Tuning a helical minibinder against a bacterial response regulator

The surface that the binder covered on this bacterial response regulator was a stretch of helix bearing both hydrophobic and acidic side chains, together with the loops beside it. All structures and effects on binding described here were computed predictions, not measurements.

Target sequence: MITPLRILIVEDEPLIAMMLEDFIEALGHKRAGTADSVATALPLVERGSFDAVILDVNLRGGELCWPVADRLVEDGKPYLLASGGQAEALPGAHATAPVLAKPFTMDGVRVALDRLAG

Starting binder, 66 residues: DKAAFKYYYRILESLKDYAYQRGKFKLYRRAKRFLKYLKKTDNPYDPDLLAVVKNYIEFFIKKANQ

The two are predicted to dock like this:
Amino acid sequence: MITPLRILIVEDEPLIAMMLEDFIEALGHKRAGTADSVATALPLVERGSFDAVILDVNLRGGELCWPVADRLVEDGKPYLLASGGQAEALPGAHATAPVLAKPFTMDGVRVALDRLAG
Amino acid sequence: DKAAFKYYYRILESLKDYAYQRGKFKLYRRAKRFLKYLKKTDNPYDPDLLAVVKNYIEFFIKKANQ
Repeated sequence: MITPLRILIVEDEPLIAMMLEDFIEALGHKRAGTADSVATALPLVERGSFDAVILDVNLRGGELCWPVADRLVEDGKPYLLASGGQAEALPGAHATAPVLAKPFTMDGVRVALDRLAG
Repeated sequence: DKAAFKYYYRILESLKDYAYQRGKFKLYRRAKRFLKYLKKTDNPYDPDLLAVVKNYIEFFIKKANQ
């Protein structure tokens, strides 16, 4: 039995974002919103109308997610990190965040969200 | 590569039509939207992106057959 979560997705690739939206819905969760950059994500994080975030580490143009991740820590909001490169170094502030490895499977998303919910 | 992209694109179009024939209209609309994004992507031959497309196809097949 799962507790439905309102999930904010921060992902710059529309194909990946769309797949994640469908995966979380099939798993019984709800999309709280989708942002494709730090600039568009920060206002959504500030609004706080979500329970958890799926946060892509690498965004368009080499932009990294850390300003968003830092704000989530400041606000006490749960998040998981989506990573395509296993060699990526996680800053110490984010070292314990669950990691969802690309390419995503629905089972991988389910496990990562379960770890986040507790 | 270009051959894999064309193959996945053709499969998705067939699955979209199948979803419509099965009355799975939400799934049909999601497939149409995914195909629209796939046409617009800057690097459709990126192997990492093609892996995402493959995983979404597998998801779509399961949903269409439910």

At the start, the binder's second helix lay across the target's L15 and M18 and presented R30 to the acidic E21 and D22. Its third helix ran from the target's E13, I16 and M19 to F23, A26 and the segment from P103 to M106. This design was the first running best. Each variant was made from the running best and compared with it.

The predicted binding call for F5Y, R30K, Y37V and V52I was a loss. K30 formed salt bridges with the target's D22 and E25, but lacked arginine's bridge to E21 and its hydrogen bond to the M18 backbone. V37 no longer reached target P14, I52 added target P103, and position 5 stayed clear of the interface. The lost polar contacts may have outweighed the additions.

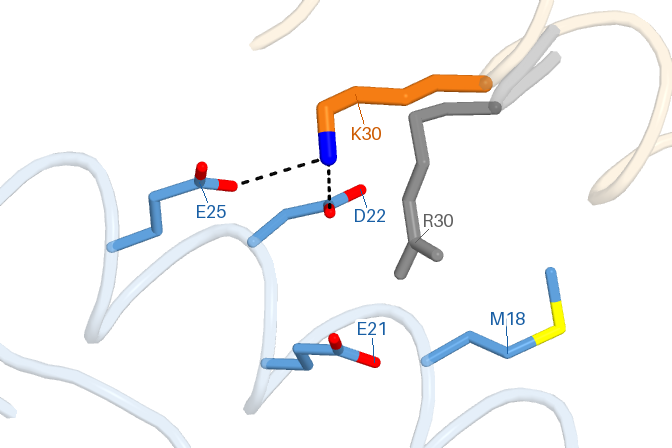
R30K near target M18, E21, D22 and E25, with the old side chain gray, the new one orange and the target's residues blue. The close-ups each come from a single predicted structure, whose polar contacts are dashed; some don't hold up in repeat predictions, and the text doesn't count them.

With F34R, Y37A, N43D and V52Q applied, predicted binding was roughly maintained. R34 gave up target L15 but took over R30's hydrogen bond to the M18 backbone and paired with D22. Q52 traded target M19 for a hydrogen bond to the F104 backbone, A37 retained only M18, and D43 made no lasting contact. Gains and losses perhaps cancelled, and the running best stood.

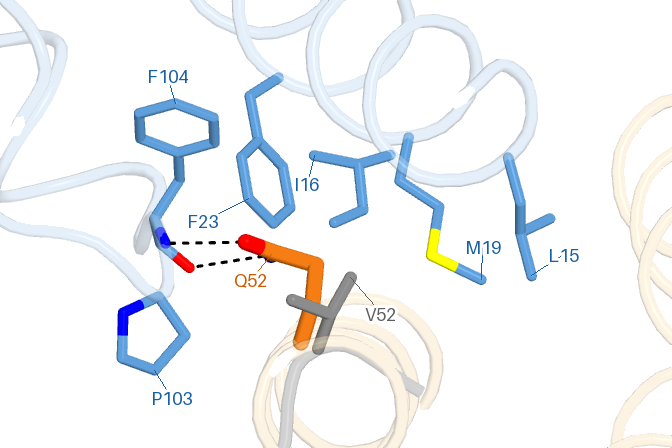
V52Q among target I16, M19, P103 and F104.

F34L and N55W yielded a binder predicted to grip the target far less firmly. It could not be placed reliably, so its contacts were unknown. F34 had covered target L15 and M18, while N55 had hydrogen-bonded to the F104 backbone, a bond that bulky tryptophan might not reproduce.

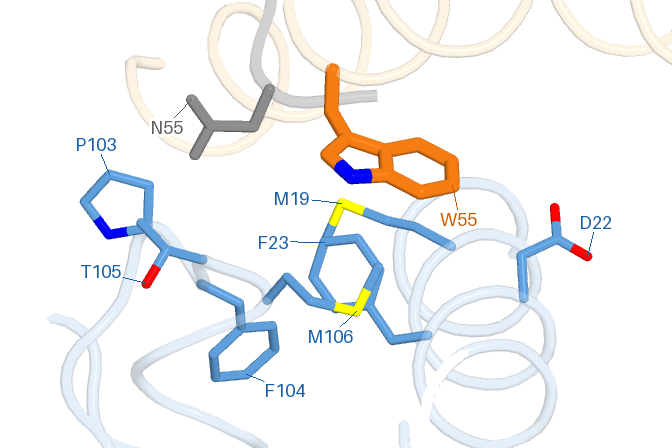
N55W beside target P103, F104, T105 and M106.

For Y8L, L38F, D48L and K62F, predicted binding went up. D48 had made no lasting contact, whereas L48 rested against the target's K102 and P103, whose hydrocarbon portions suit a leucine. F38 kept the contact with target L15, and positions 8 and 62 had no persistent partner. L48 was the likeliest contributor, though it was not tested alone. All four mutations entered the running best.

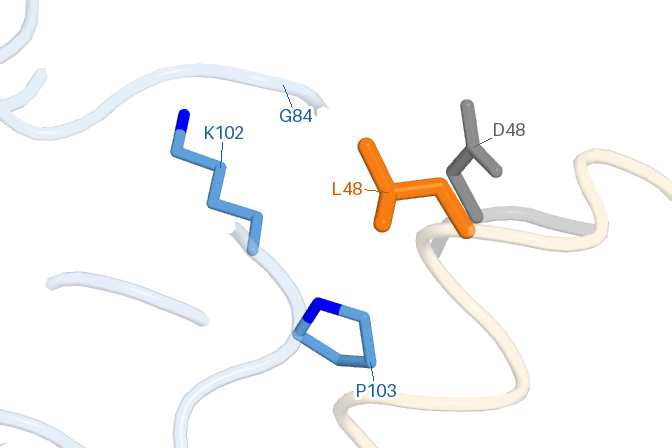
D48L near target G84, K102 and P103.

The computed call for R33Q, L48Q, L49R and A51P was a loss. Q48 let go of target K102 and P103. R49 formed a salt bridge with target E13, but neither it nor F38 now touched L15. Q33 and P51 kept their partners, target M18 and P103. One new ion pair apparently did not repay the lost nonpolar contact.

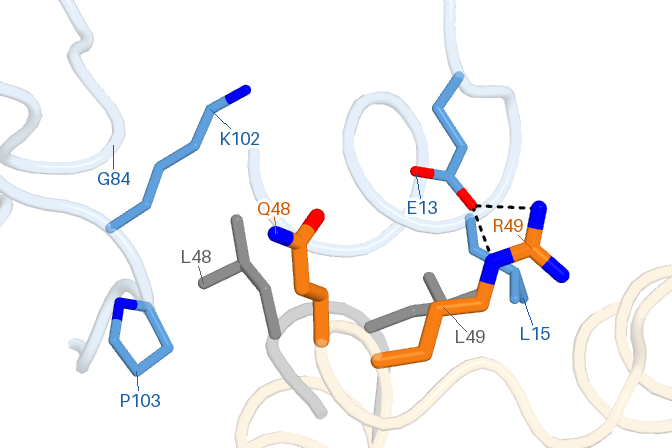
L49R and L48Q with target E13, L15, K102 and P103.

With F38Y, A51L, V52F and F59P applied, binding was predicted to be greatly reduced, and no dependable complex emerged. Larger side chains at 51 and 52 may have crowded the target around P103. Proline, which tends to break helices, also removed the ring that had covered target D22, F23, A26 and M106.

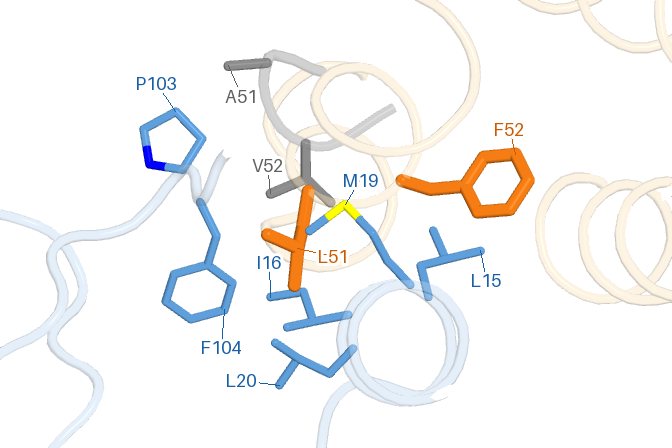
V52F and A51L near target I16, M19 and P103, with the variant laid onto the earlier design's pose.

Y37A and V52N yielded a binder expected to grip more firmly. N52 preserved valine's contacts with target I16, M19 and P103 and added a hydrogen bond to the F104 backbone. A37 kept only target L15, and binder R33 left M18, while binder L49 gained I16. A short amide plausibly fitted this spot while satisfying the backbone, although its effect could not be separated from that of Y37A. Both were carried forward.

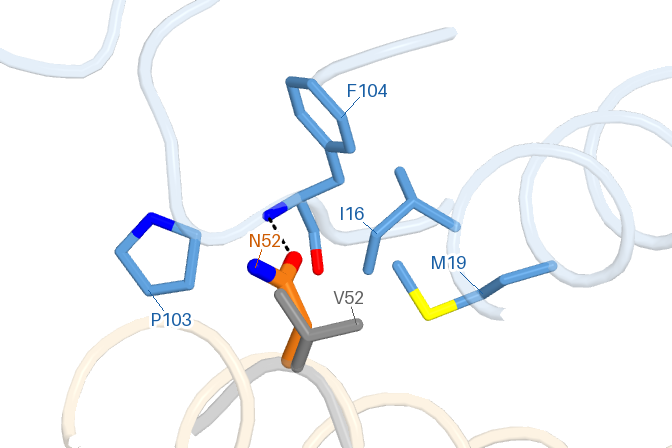
V52N among target I16, M19, P103 and F104.

For Y56L and F59L, predicted binding went down sharply. The leucines touched the same target residues as the rings had, but the hydrogen bond from Y56 to target D22 vanished. Binder L48 also lost target K102 and P103, and L49 lost E13. Keeping the same neighbors was seemingly no substitute for broad aromatic surfaces and a hydroxyl group.

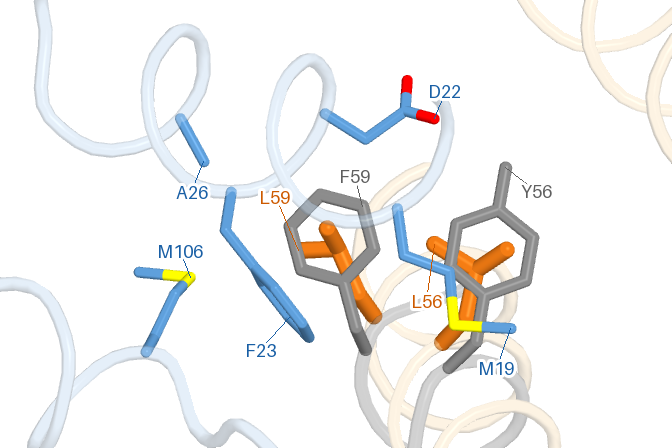
F59L and Y56L against target M19, D22, F23, A26 and M106.

The modelled call for R30E and F38I was a large loss. R30 had bridged to target E21 and D22 and bonded to the M18 backbone, whereas E30 held no lasting contact. I38 still met target L15. Placing a negative charge opposite an acidic patch was the most probable cause.

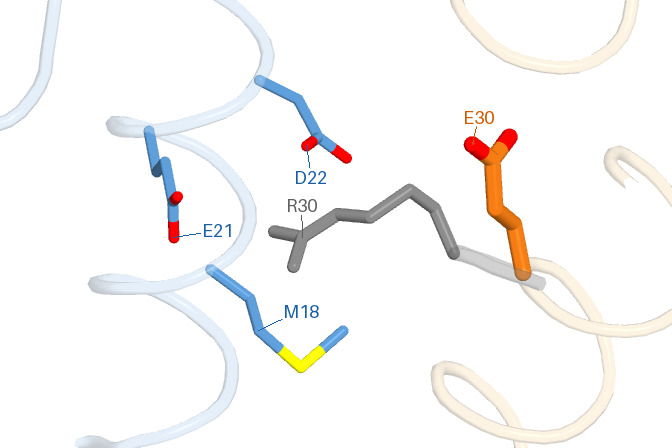
R30E facing target M18, E21 and D22.

With A51G and Y56H applied, predicted binding was reduced. H56 kept the hydrogen bond to target D22 and even added contact with F23. Without a methyl group, however, G51 only grazed target P103, and binder L48 shifted from K102 and P103 to G84. Glycine may have loosened this part of the helix.

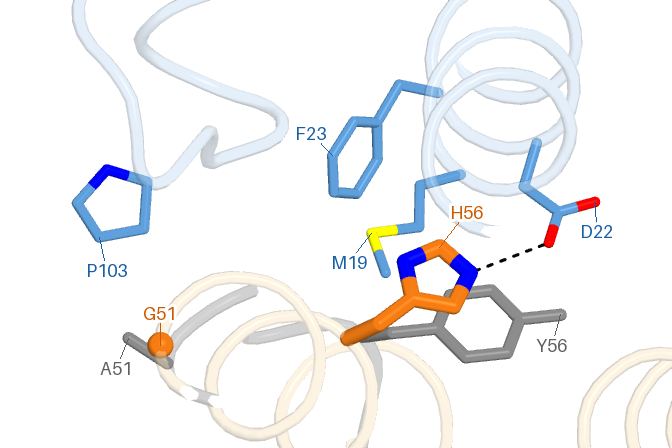
Y56H and A51G with target M19, D22, F23 and P103.

L49Q and A51I yielded a binder predicted to hold on much less firmly. L49 had nestled against target E13, L15 and I16, but Q49 merely brushed E13 and I16. I51 still met target P103. A polar side chain probably suited this largely hydrophobic spot poorly, and the branched isoleucine may have added strain.

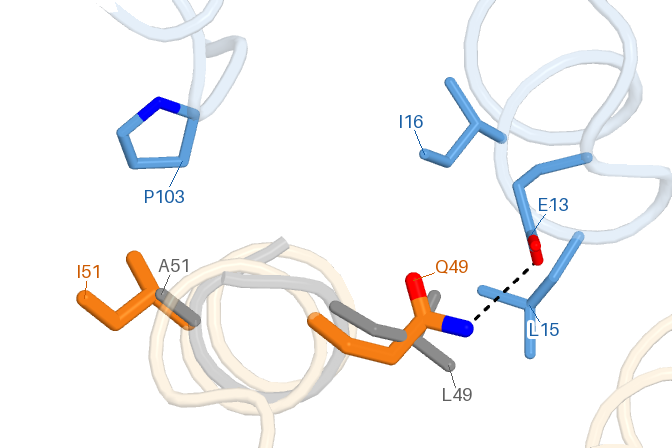
L49Q and A51I near target E13, L15, I16 and P103.

For Y56R and F62V, predicted binding fell steeply, leaving no trustworthy arrangement to inspect. F62 had only skimmed target M106, which made position 56 the stronger suspect. Arginine could in principle pair with target D22, but it may have been a poor replacement for a ring lying against M19.

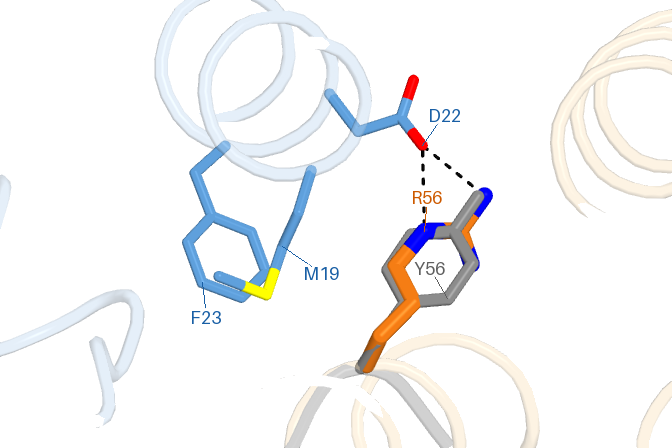
Y56R beside target M19, D22 and F23.

The predicted call for F34I and L49N was a loss. I34 retained target L15 but not M18, and N49 kept none of leucine's contacts. Binder D42 also came close to target E13, a pairing of like charges. The result again suggested that position 49 needed a hydrophobic side chain.

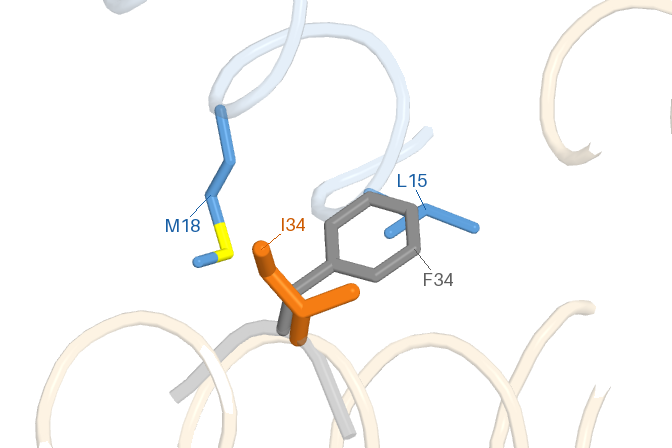
F34I next to target L15 and M18.

With F5Y and F34R applied, predicted binding was enhanced. The long arginine kept phenylalanine's contacts with target L15 and M18, while its charged tip bonded to the M18 backbone and paired with D22. Binder R30 gave up M18 and E21 and bridged to target D22 and E25. Y5 had no lasting target contact, so R34 was the probable source of the gain. In the earlier variant containing F34R, which brought no net gain, arginine had missed L15 and had different companion mutations. F5Y and F34R both joined the running best.

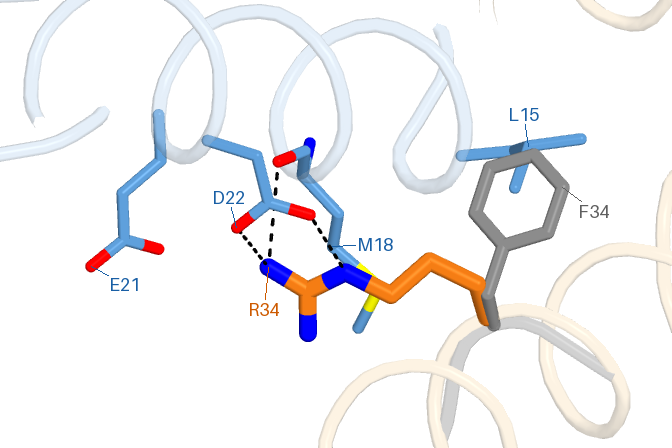
F34R among target L15, M18, E21 and D22.

N55Q and F59W yielded a binder expected to grip less firmly. Q55 touched target P103, F104 and T105 but lost the hydrogen bond to the F104 backbone, perhaps because its extra carbon misplaced the amide. W59 reached no target residue beyond those that phenylalanine had covered.

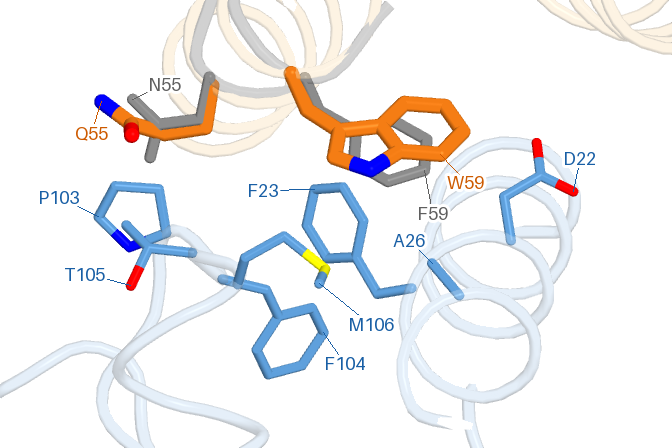
F59W and N55Q with target F23, A26, F104, T105 and M106.

For R30K, T41D, N52Q and V53L, predicted binding dropped a long way. K30 kept both salt bridges. Q52 kept the bond to the target's F104 backbone but traded I16 for M19, which L53 also contacted, and binder R34 lost target L15. T41 had hydrogen-bonded to target E13, whereas D41 did not and may have been repelled. No single mutation could be blamed.

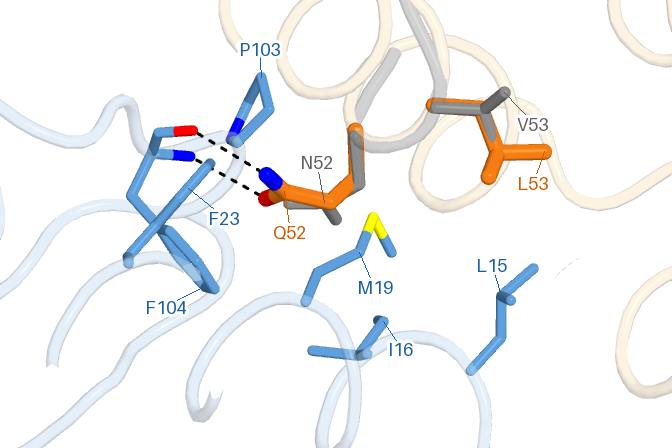
N52Q and V53L near target L15, I16, M19 and F104.

The best design overall carried F5Y, Y8L, F34R, Y37A, L38F, D48L, V52N and K62F. Its interface was modelled with confidence, and it was predicted to bind far better than the starting design.

Final binder: DKAAYKYLYRILESLKDYAYQRGKFKLYRRAKRRLKAFKKTDNPYDPLLLANVKNYIEFFIFKANQ

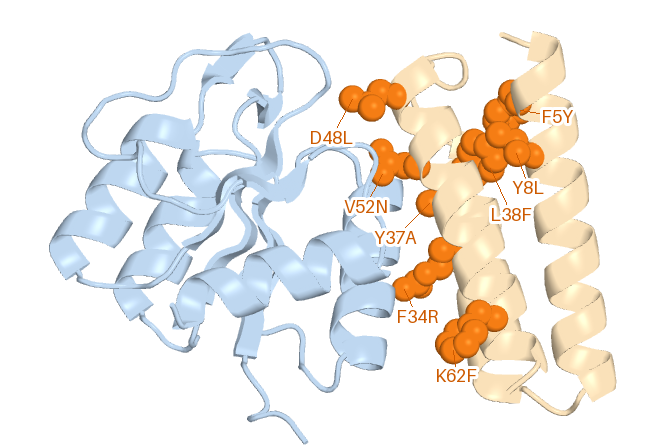
The final complex, with the target pale blue, the binder pale orange and the side chains that differ from the start as orange spheres.

For this target, the predictions favored arginines at binder positions 30 and 34, facing the acidic D22 and E25, with R34 also lying across L15 and M18. They favored leucines at 48 and 49, against the target's K102 and P103 and its E13 and I16 respectively, and asparagines at 52 and 55 to bond with the F104 backbone. Tyrosine at 56 and phenylalanine at 59 covered the target's M19, D22 and F23, with the tyrosine also bonding to D22. Small alanines at 37 and 51, phenylalanine at 38 and threonine at 41 completed the interface.

Because mutations came in groups, the cautions were inferences. The predictions argued against acidic residues at 30 or 41, polar residues at 49, replacing the alanine at 51, larger side chains at 52 or 55, and exchanging the rings at 56 and 59.